A binder for this site on urease subunit gamma from Sinorhizobium fredii has to accommodate a chemically mixed surface. Helices, strands and loops bring leucine, isoleucine and methionine together with histidines and many charged side chains, and covering the nonpolar groups risks stripping water from their polar neighbours.

Target sequence: MNLTPREKDKLLISMAAMVARRRLERGVKLNHPEAIALITDFVVEGARDGRSVAELMEAGAHVLTRDQVMEGIAEMIHDIQIEATFPDGTKLVTVHEPIR

The binder is an antibody Fv, whose starting version cannot be placed on the target with confidence.

Starting sequences: VH: QVQLVQSGAEVKKPGASVKVSCKASGYTFTDYEMNWMRQAPGQGLEWMGWITHHYGLRKYADKFQGRVTFTLDTSISTAYMELSRLRSDDTAVYYCARDDKGSSAFDYWGQGTLVTVSS VL: DVVMTQSPLSLPVTLGQPASISCRSSQSLDVLFQPTRLHWYLQKPGQSPQLLIYKVSNRFSGVPDRFSGSGSGTDFTLKISRVEAEDVGVYYCMQNIFSPVTFGQGTKLEIK

The predicted pose of the binder on its target:
């Protein structure tokens, strides 16, 4: 399989998010990288769906609740910064205090 | 062009409160979060917390929880930090700084406000 | 909390010579799908801190090209290729990928 670095990163995000989602469905609390991956994938897919930066900044903070992550993870994550491709170009989406 | 101008130096007694202002200009105030730091004489930098207009969010470092309050007045593009029950070890220069979206760093800082707590 | 440890704490340098400052974090700052948020500030005597380098290696606007940053994981370095008189001050590293935001202790650079 001959993937570019960007294609590999996209695959890793998607796979990590799928793993995180399966764990969440089984009632397993997510660790730090799993929480990051799930929120990142949500924003990336929302951008491809044509949702606005402003909409994704807010919606990204409602992907996970405090009860869905391991103790301390919510407090540990200050914000998540995602470079995502929208129909009109690549833009930066910052999700502030993503787990409340 | 981006500028953060803080209120002037203050002298307070132990047990009092102080409110430091930070007036922003040259950018859209509500689009950026504001961080507060302090620096005791001859010491390093210490983060106190941040505030943003988005969703009314604010966070205080554990050391200051219960004594510090951050507020914003968006009509005059001004951030405030209020520290109560002052002690002599609260003597420091207090800084506001903007958290830049692109760099994720504190790209512009206020000039600092010296707060002296003495009996 | 992520502890940021700088070395040296005092750095006397001869004018025109190179300088190097180390910053070590108590845990990796490399987070999956996130840029590494390690930043460098200079506080000149009597002034507020000013941003020099953001995200490990990016020079902030107006910062001379004699300043460079490098590193990954837990080990980061700020280099000045030829120290000038205006470089005197205290250098701080900072991380803000993990809460709380933490600074190194500072490295005081002075001319011999």
């Amino acid at each position: 399989m001959n993937l570019t670095p960007r294609e590999k990163d996209k695959l890793l995000i998607s796979m990590a998010a799928m793993v995180a989602r399966r764990r969440l469905e089984r009632g397993v609390k997510l660790n730090h990288p799993e929480a990051i991956a799930l929120i990142t994938d949500f924003v990336v897919e929302g951008a491809r769906d044509g949702r606005s930066v402003a909409e994704l900044m807010e919606a990204g903070a409602h992907v996970l609740t405090r009860d869905q992550v391991m103790e301390g993870i919510a407090e540990m994550i200050h914000d998540i910064q995602i470079e995502a491709t929208f129909p009109d170009g690549t833009k930066l989406v910052t999700v502030h205090e993503p787990i409340r | 062009q981006v500028q953060l101008v803080q209120s002037g130096a203050e002298v307070k007694k132990p047990g009092a409160s102080v409110k430091v202002s930070c007036k922003a200009s040259g950018y859209t105030f509500t689009d950026y979060e504001m961080n507060w730091m302090r620096q005791a004489p001859g010491q390093g930098l210490e983060w106190m917390g941040w505030i943003t207009h988005h969703y009314g969010l604010r966070k205080y470092a554990d050391k200051f929880q219960g004594r510090v309050t951050f507020t914003l007045d968006t009509s005059i593009s001004t951030a405030y930090m209020e520290l109560s029950r002052l002690r002599s070890d609260d003597t420091a220069v207090y800084y506001c700084a903007r958290d830049d979206k692109g760099s994720s760093a504190f790209d512009y800082w206020g000039q600092g406000t010296l707060v002296t707590v003495s009996s | 909390d992520v502890v940021m440890t700088q070395s040296p704490l005092s750095l006397p340098v001869t004018l025109g010579q190179p300088a190097s400052i180390s910053c070590r974090s108590s845990q990796s700052l490399d987070v999956l799908f996130q840029p590494t948020r390690l930043h460098w500030y200079l506080q000149k005597p009597g002034q507020s801190p000013q941003l020099l380098i953001y995200k490990v290696s990016n020079r902030f606007s107006g910062v001379p090209d004699r300043f460079s940053g490098s590193g990954s994981g837990t080990d980061f370095t700020l280099k000045i290729s030829r120290v000038e008189a205006e470089d005197v001050g205290v250098y701080y590293c900072m991380q803000n990928i993990f809460s709380p935001v933490t600074f190194g202790q500072g490295t005081k650079l002075e001319i011999k």

Every gain, loss and unchanged result described here, like every structure, is a computational estimate and not a measurement. Binder residues are labelled VH or VL, residues without a chain label belong to the target, and numbering is sequential along each chain. Each trial is made from, and compared with, the parent sequence, meaning the best design up to that point.

Trial 1 introduces VL S99F in CDR-L3, where the uncertain starting model assigns the serine no partners. The variant scores above the starting design and becomes the parent sequence. VL Phe99 lies against Met76 and His78 and shares a backbone-to-backbone hydrogen bond with Met76. The ring probably supplies a nonpolar anchor that helps define the orientation of the Fv.

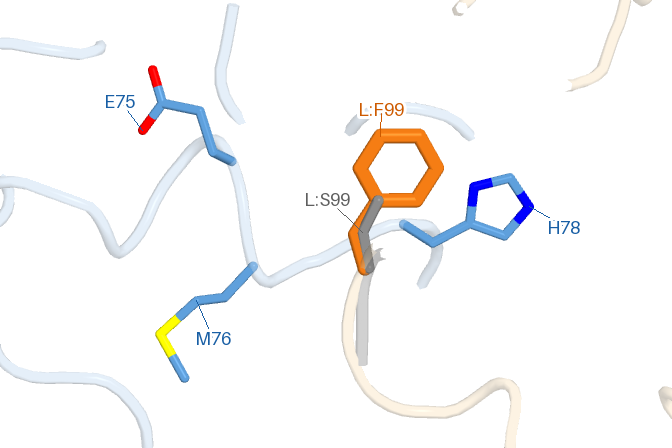
VL S99F beside target Glu75, Met76 and His78, with the old side chain in gray, the new one in orange and target residues in blue. Only one of the repeated predictions is pictured each time, with dashes for its possible hydrogen bonds; only those that persist from model to model count as bonds in the text.

Trial 2 makes VH K101L in CDR-H3, replacing a lysine whose backbone hydrogen-bonds to Gln81. Predicted affinity is lower, and the lysine stays. The variant has no reliable placement on the target. Leucine offers the same backbone groups, so that bond alone does not explain the loss.

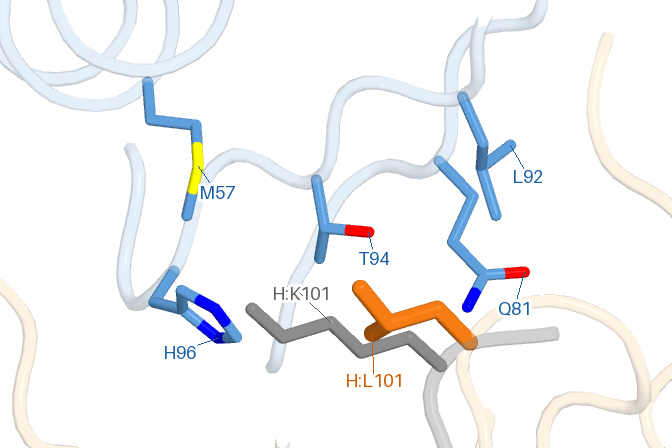
VH K101L with target Met57, Gln81, Leu92, Thr94 and His96.

In trial 3, VL F33Y adds a hydroxyl to a CDR-L1 ring that rests on Leu12 and Ile13. The substitution is predicted to be tolerated, with no clear gain, and is not adopted. The tyrosine hydrogen-bonds to Arg6 and the backbone of Glu83 and contacts Arg6, Asp9, Ile13, Thr40, Val44 and Ile82. Losses elsewhere, including the salt bridge from VH Lys59 to Glu97, may offset these additions.

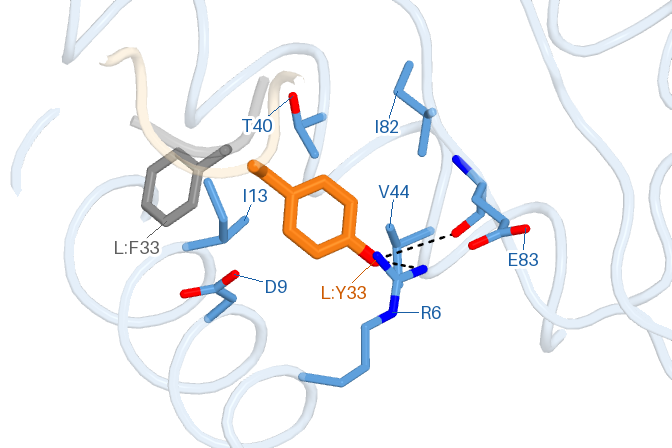
VL F33Y among target Arg6, Asp9, Ile13, Thr40, Val44, Ile82 and Glu83.

Trial 4 tests VH Y55K in CDR-H2. The tyrosine lies against Glu58 and Arg100 and hydrogen-bonds to both the side chain and the backbone of Glu58. The variant scores below the parent sequence and is set aside. Its binding geometry is uncertain, but exchanging a ring for a flexible cation near Arg100 plausibly sacrifices packing and adds repulsion.

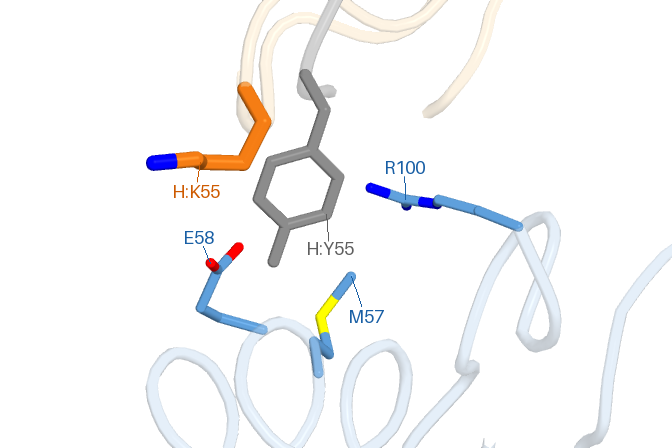
VH Y55K near target Met57, Glu58 and Arg100.

Trial 5, VH Y55W, puts a larger ring in place of the same tyrosine beside Glu58 and Arg100. Predicted affinity is lower, so the tyrosine is retained. Again no dependable complex emerges. Aromatic character alone seems insufficient here, and the indole may be too bulky.

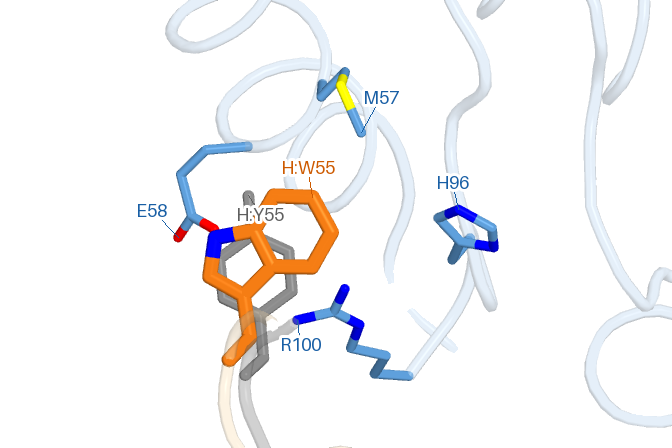
VH Y55W near target Met57, Glu58, His96 and Arg100.

Trial 6 makes VL R37H, replacing a CDR-L1 arginine that forms a salt bridge with Asp79 and touches Gln81. The variant scores far below the parent sequence and is dropped. The model no longer settles on an orientation. Histidine is shorter and mostly uncharged at neutral pH, so it probably cannot maintain the pairing with Asp79.

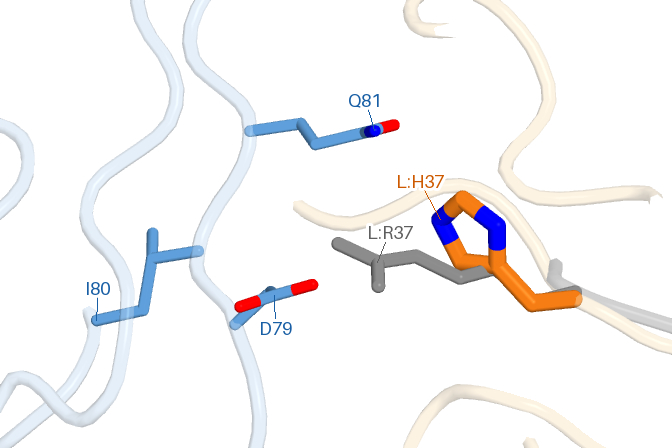
VL R37H beside target Asp79, Ile80 and Gln81.

In trial 7, VL F33L exchanges the ring on Leu12 and Ile13 for a branched aliphatic group. Predicted affinity is essentially unchanged, and the parent sequence stands. The leucine meets Asp9, Ile13 and Thr40, while other contacts are both gained and lost. This helical patch appears to accept a nonpolar side chain without requiring a ring.

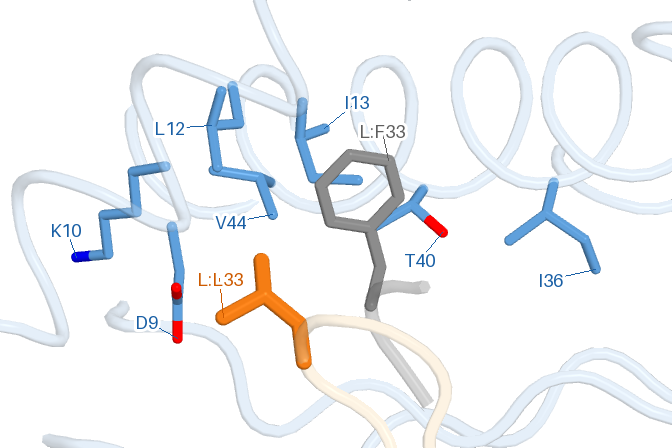
VL F33L with target Asp9, Lys10, Leu12, Ile13, Ile36, Thr40 and Val44.

Trial 8 introduces VL I97Q in CDR-L3, where the isoleucine only grazes Met76. The variant scores far above the parent sequence and replaces it. Glutamine is just as marginal a partner for Met76, while VH Trp50 gains contact with Glu97 and VL Arg37 loses its packing against Gln81. These small shifts do not explain so large a gain. A polar side chain may better suit the conformation or solvent exposure of the loop.

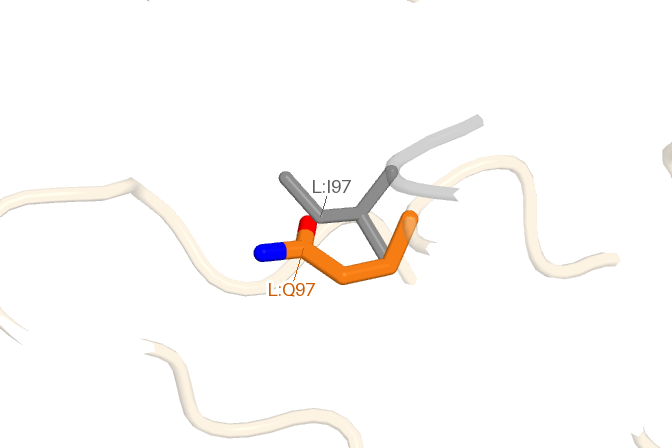
VL I97Q, with no target residue near enough to be drawn.

Trial 9, VH Y55F, removes the hydroxyl from a tyrosine that, in the current parent sequence, simply leans on Arg100. The variant scores about level and is not carried forward. Phenylalanine keeps the Arg100 contact, although the salt bridge between VH Lys59 and Glu97 disappears. Taken with the lysine and tryptophan variants, this suggests that a six-membered ring matters more than the hydroxyl.

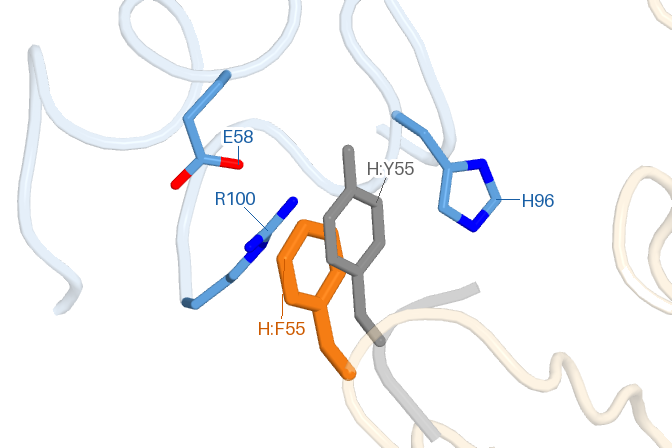
VH Y55F near target Glu58, His96 and Arg100.

Trial 10 tests VL Q34D in CDR-L1. The glutamine contacts Ile80 and hydrogen-bonds to the backbone of Gln81. The substitution is predicted to be severely damaging and is rejected. The resulting placement is unreliable. Aspartate is shorter, lacks the amide donor and would bring negative charge near Asp79, any of which could disfavor it.

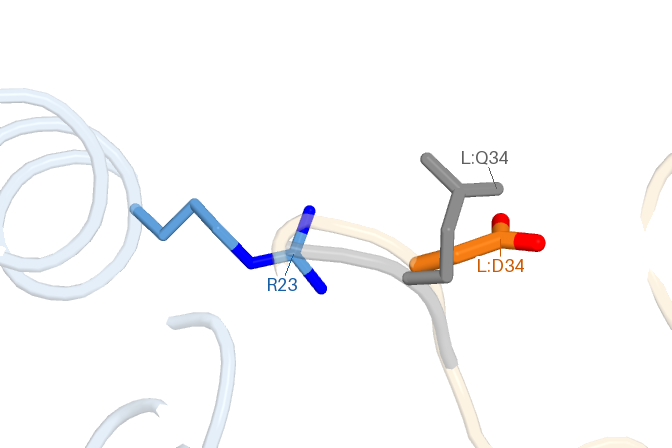
VL Q34D with target Arg23, the old binder superimposed on the new pose.

Trial 11 makes VH D99L in CDR-H3, at an aspartate in only slight contact with His78. Predicted affinity is higher, and the variant becomes the parent sequence. Leucine scarcely reaches His78 either, so direct contacts do not account for the gain. One possibility is that removing a carboxylate lowers the cost of excluding water near an acidic target surface.

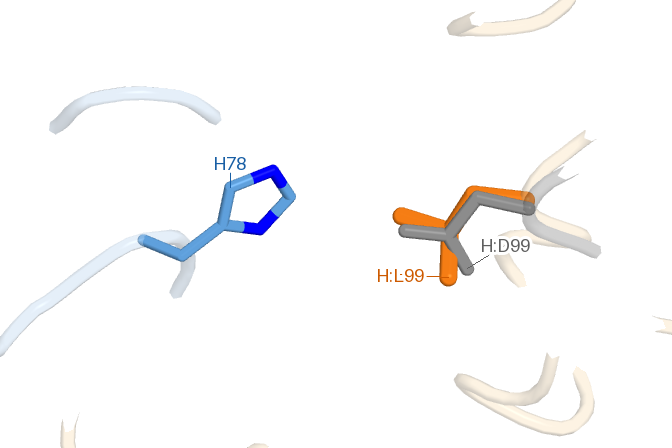
VH D99L beside target His78.

In trial 12, VL F98L replaces a CDR-L3 ring lying against His32 and Met76. The substitution is predicted to be neutral and is not kept. Leucine retains only His32, and several contacts elsewhere lapse while VL Gln34 gains packing against Gln81. A smaller hydrophobic group seems adequate, perhaps because VL Phe99 also covers Met76.

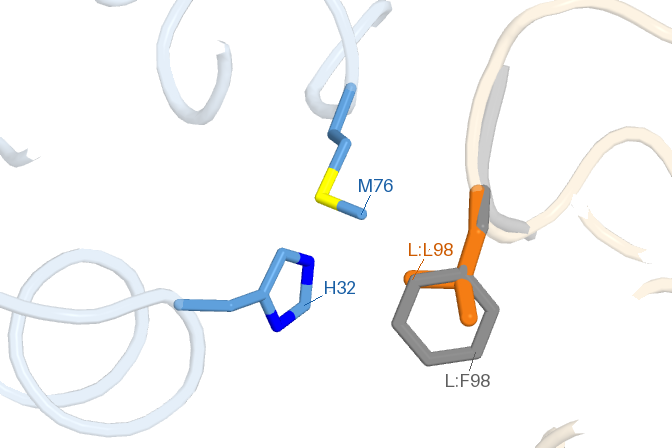
VL F98L beside target His32 and Met76.

Trial 13, VL F99S, restores the starting serine in place of the ring on Met76 and His78. Predicted affinity is much lower, and phenylalanine is retained. The backbone hydrogen bond to Met76 survives, but the packing is gone and several VH contacts rearrange. The advantage of phenylalanine therefore probably comes from its side chain.

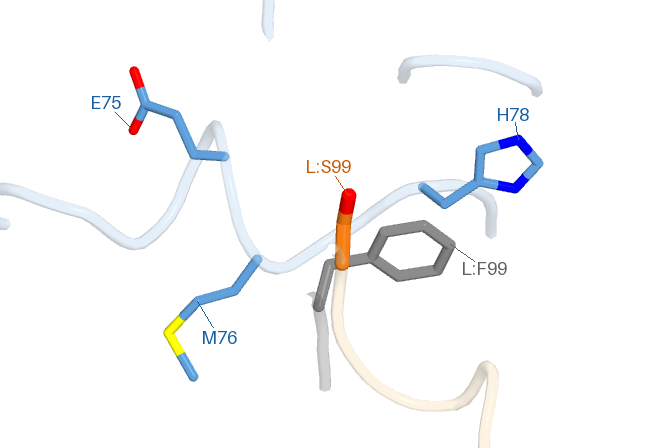
VL F99S beside target Glu75, Met76 and His78.

Trial 14 introduces VH W50N in CDR-H2, where the indole spans His78, His96 and Glu97. The variant scores far below the parent sequence and is discarded. Asparagine only brushes His78, and VH Glu33 loses its hydrogen bond to His96. A small amide apparently cannot replace the broad surface of tryptophan, despite some new VL contacts.

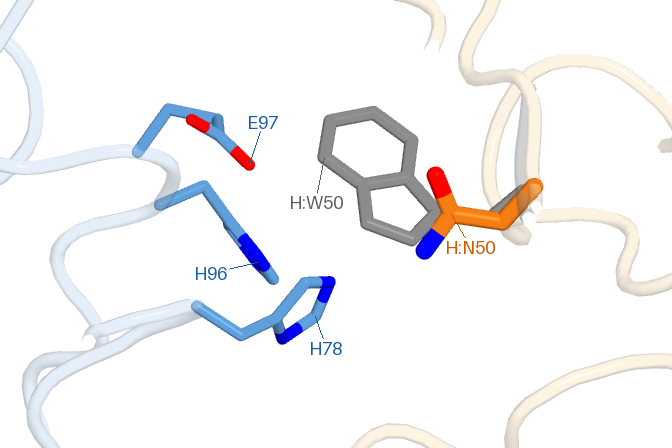
VH W50N facing target His78, His96 and Glu97.

Trial 15 makes VL V31Y, at a CDR-L1 valine that sits against His32 and Ile36. The substitution is predicted to be strongly damaging, so valine stays. The Fv can no longer be positioned with confidence. A likely cause is crowding, with a large phenol forced into space suited to a compact side chain.

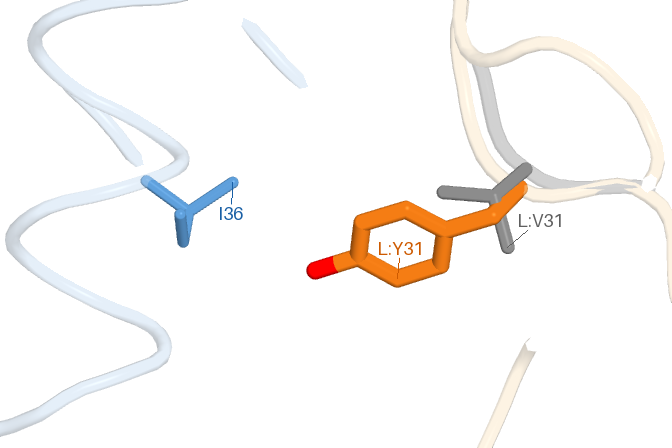
VL V31Y with target Ile36, the old binder superimposed on the new pose.

Trial 16, VH W50H, puts an imidazole in place of the indole across His78, His96 and Glu97. Predicted affinity is far lower, and the parent sequence is kept. No trustworthy geometry is obtained. Since neither histidine nor asparagine substitutes, the position probably depends on the size and nonpolar area of tryptophan.

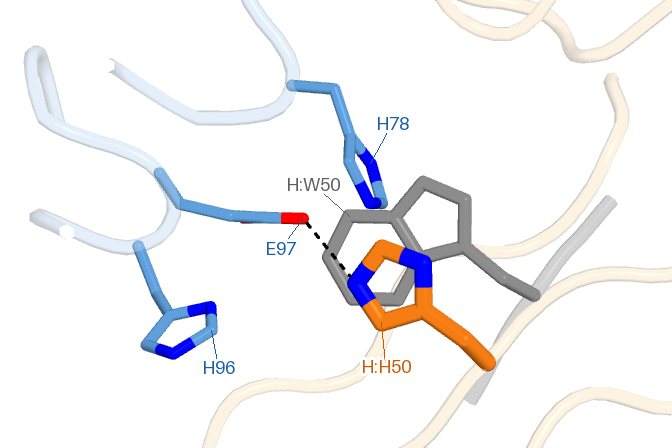
VH W50H with target His78, His96 and Glu97.

In trial 17, VL Q97I returns isoleucine to the position where glutamine grazes Met76. The variant scores below the parent sequence, so glutamine remains. Contact with Met76 is still minimal, but VH Glu33 and VH Trp50 both lose His96, and VL Leu32 loses Asp9. Glutamine is thus preferred in two backgrounds, possibly through an indirect effect on how neighbouring loops sit.

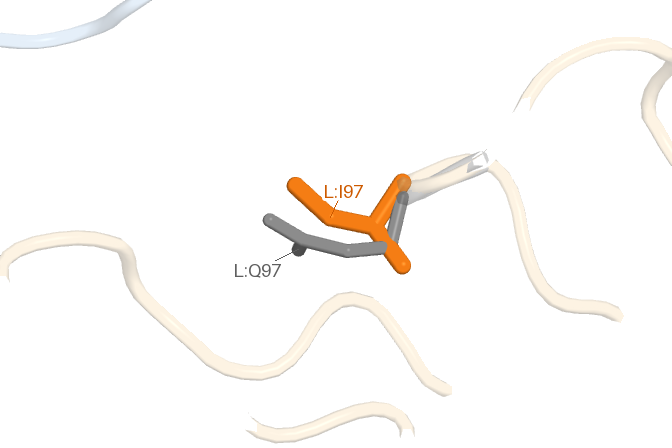
VL Q97I, with no target residue within drawing range.

Trial 18 tests VL F33Q. In this parent sequence the phenylalanine contacts Asp9, Lys10, Thr40, Val44 and Ile82. The substitution is predicted to be damaging and is not adopted. Glutamine reaches only Asp9 and Ile13, although VH Tyr55 gains a hydrogen bond to Glu58. Given that tyrosine and leucine are tolerated, the loss of hydrophobic surface is the likeliest cause.

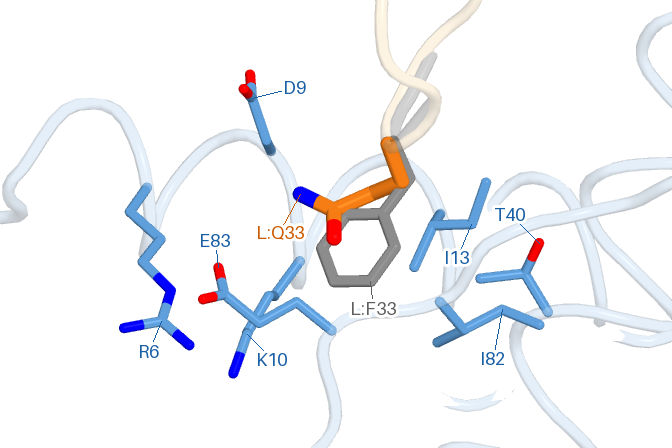
VL F33Q among target Arg6, Asp9, Lys10, Ile13, Thr40, Ile82 and Glu83.

Trial 19 makes VL K55N in CDR-L2, replacing a lysine that hydrogen-bonds to Gln81. The variant scores about the same as the parent sequence, which is retained. Asparagine has no persistent target contact, VL Gln34 gains packing against Gln81, and VL Phe33 loses Val44 and Ile82. The lysine's bond appears dispensable, perhaps because Gln81 has other partners.

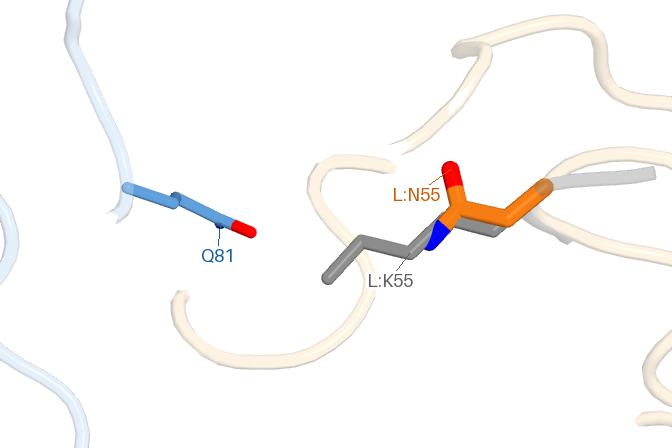
VL K55N near target Gln81.

The best design is the one from trial 11, VL S99F + VL I97Q + VH D99L. It scores far above the starting design, and its interface is predicted with moderate confidence.

Final sequences: VH: QVQLVQSGAEVKKPGASVKVSCKASGYTFTDYEMNWMRQAPGQGLEWMGWITHHYGLRKYADKFQGRVTFTLDTSISTAYMELSRLRSDDTAVYYCARLDKGSSAFDYWGQGTLVTVSS VL: DVVMTQSPLSLPVTLGQPASISCRSSQSLDVLFQPTRLHWYLQKPGQSPQLLIYKVSNRFSGVPDRFSGSGSGTDFTLKISRVEAEDVGVYYCMQNQFFPVTFGQGTKLEIK

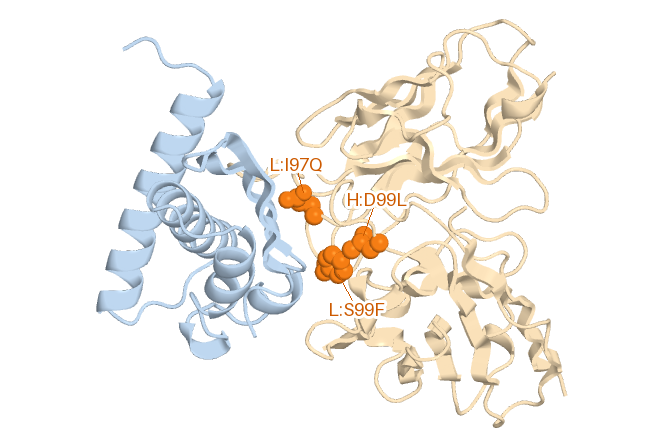
The whole final complex, with the target in pale blue, the binder in pale orange and the side chains that differ from the start as orange spheres.

For this target, the predictions favor large aromatic side chains around His78, with VL Phe99 extending to Met76 and VH Trp50 to His96 and Glu97. Along the strand from Asp79 to Gln81, they favor long polar side chains: VL Arg37 for the salt bridge and VL Gln34 for a backbone hydrogen bond. Against the helices, they favor a compact residue such as valine at VL 31 and a largely hydrophobic one at VL 33, where phenylalanine, tyrosine and leucine score alike. Tyrosine or phenylalanine suits VH 55 beside Arg100. VL Gln97 and VH Leu99 raise predicted affinity while hardly touching the target, so positions at the edge of the interface deserve attention too. VH Glu33 and VH Lys59 add modelled polar contacts but are untested, whereas VL 98 accepts leucine and VL 55 accepts asparagine.

The predictions disfavor smaller, more polar residues at VH 50 or VL 99, tyrosine at VL 31, glutamine at VL 33, aspartate at VL 34, histidine at VL 37, lysine or tryptophan at VH 55, and leucine in place of VH Lys101.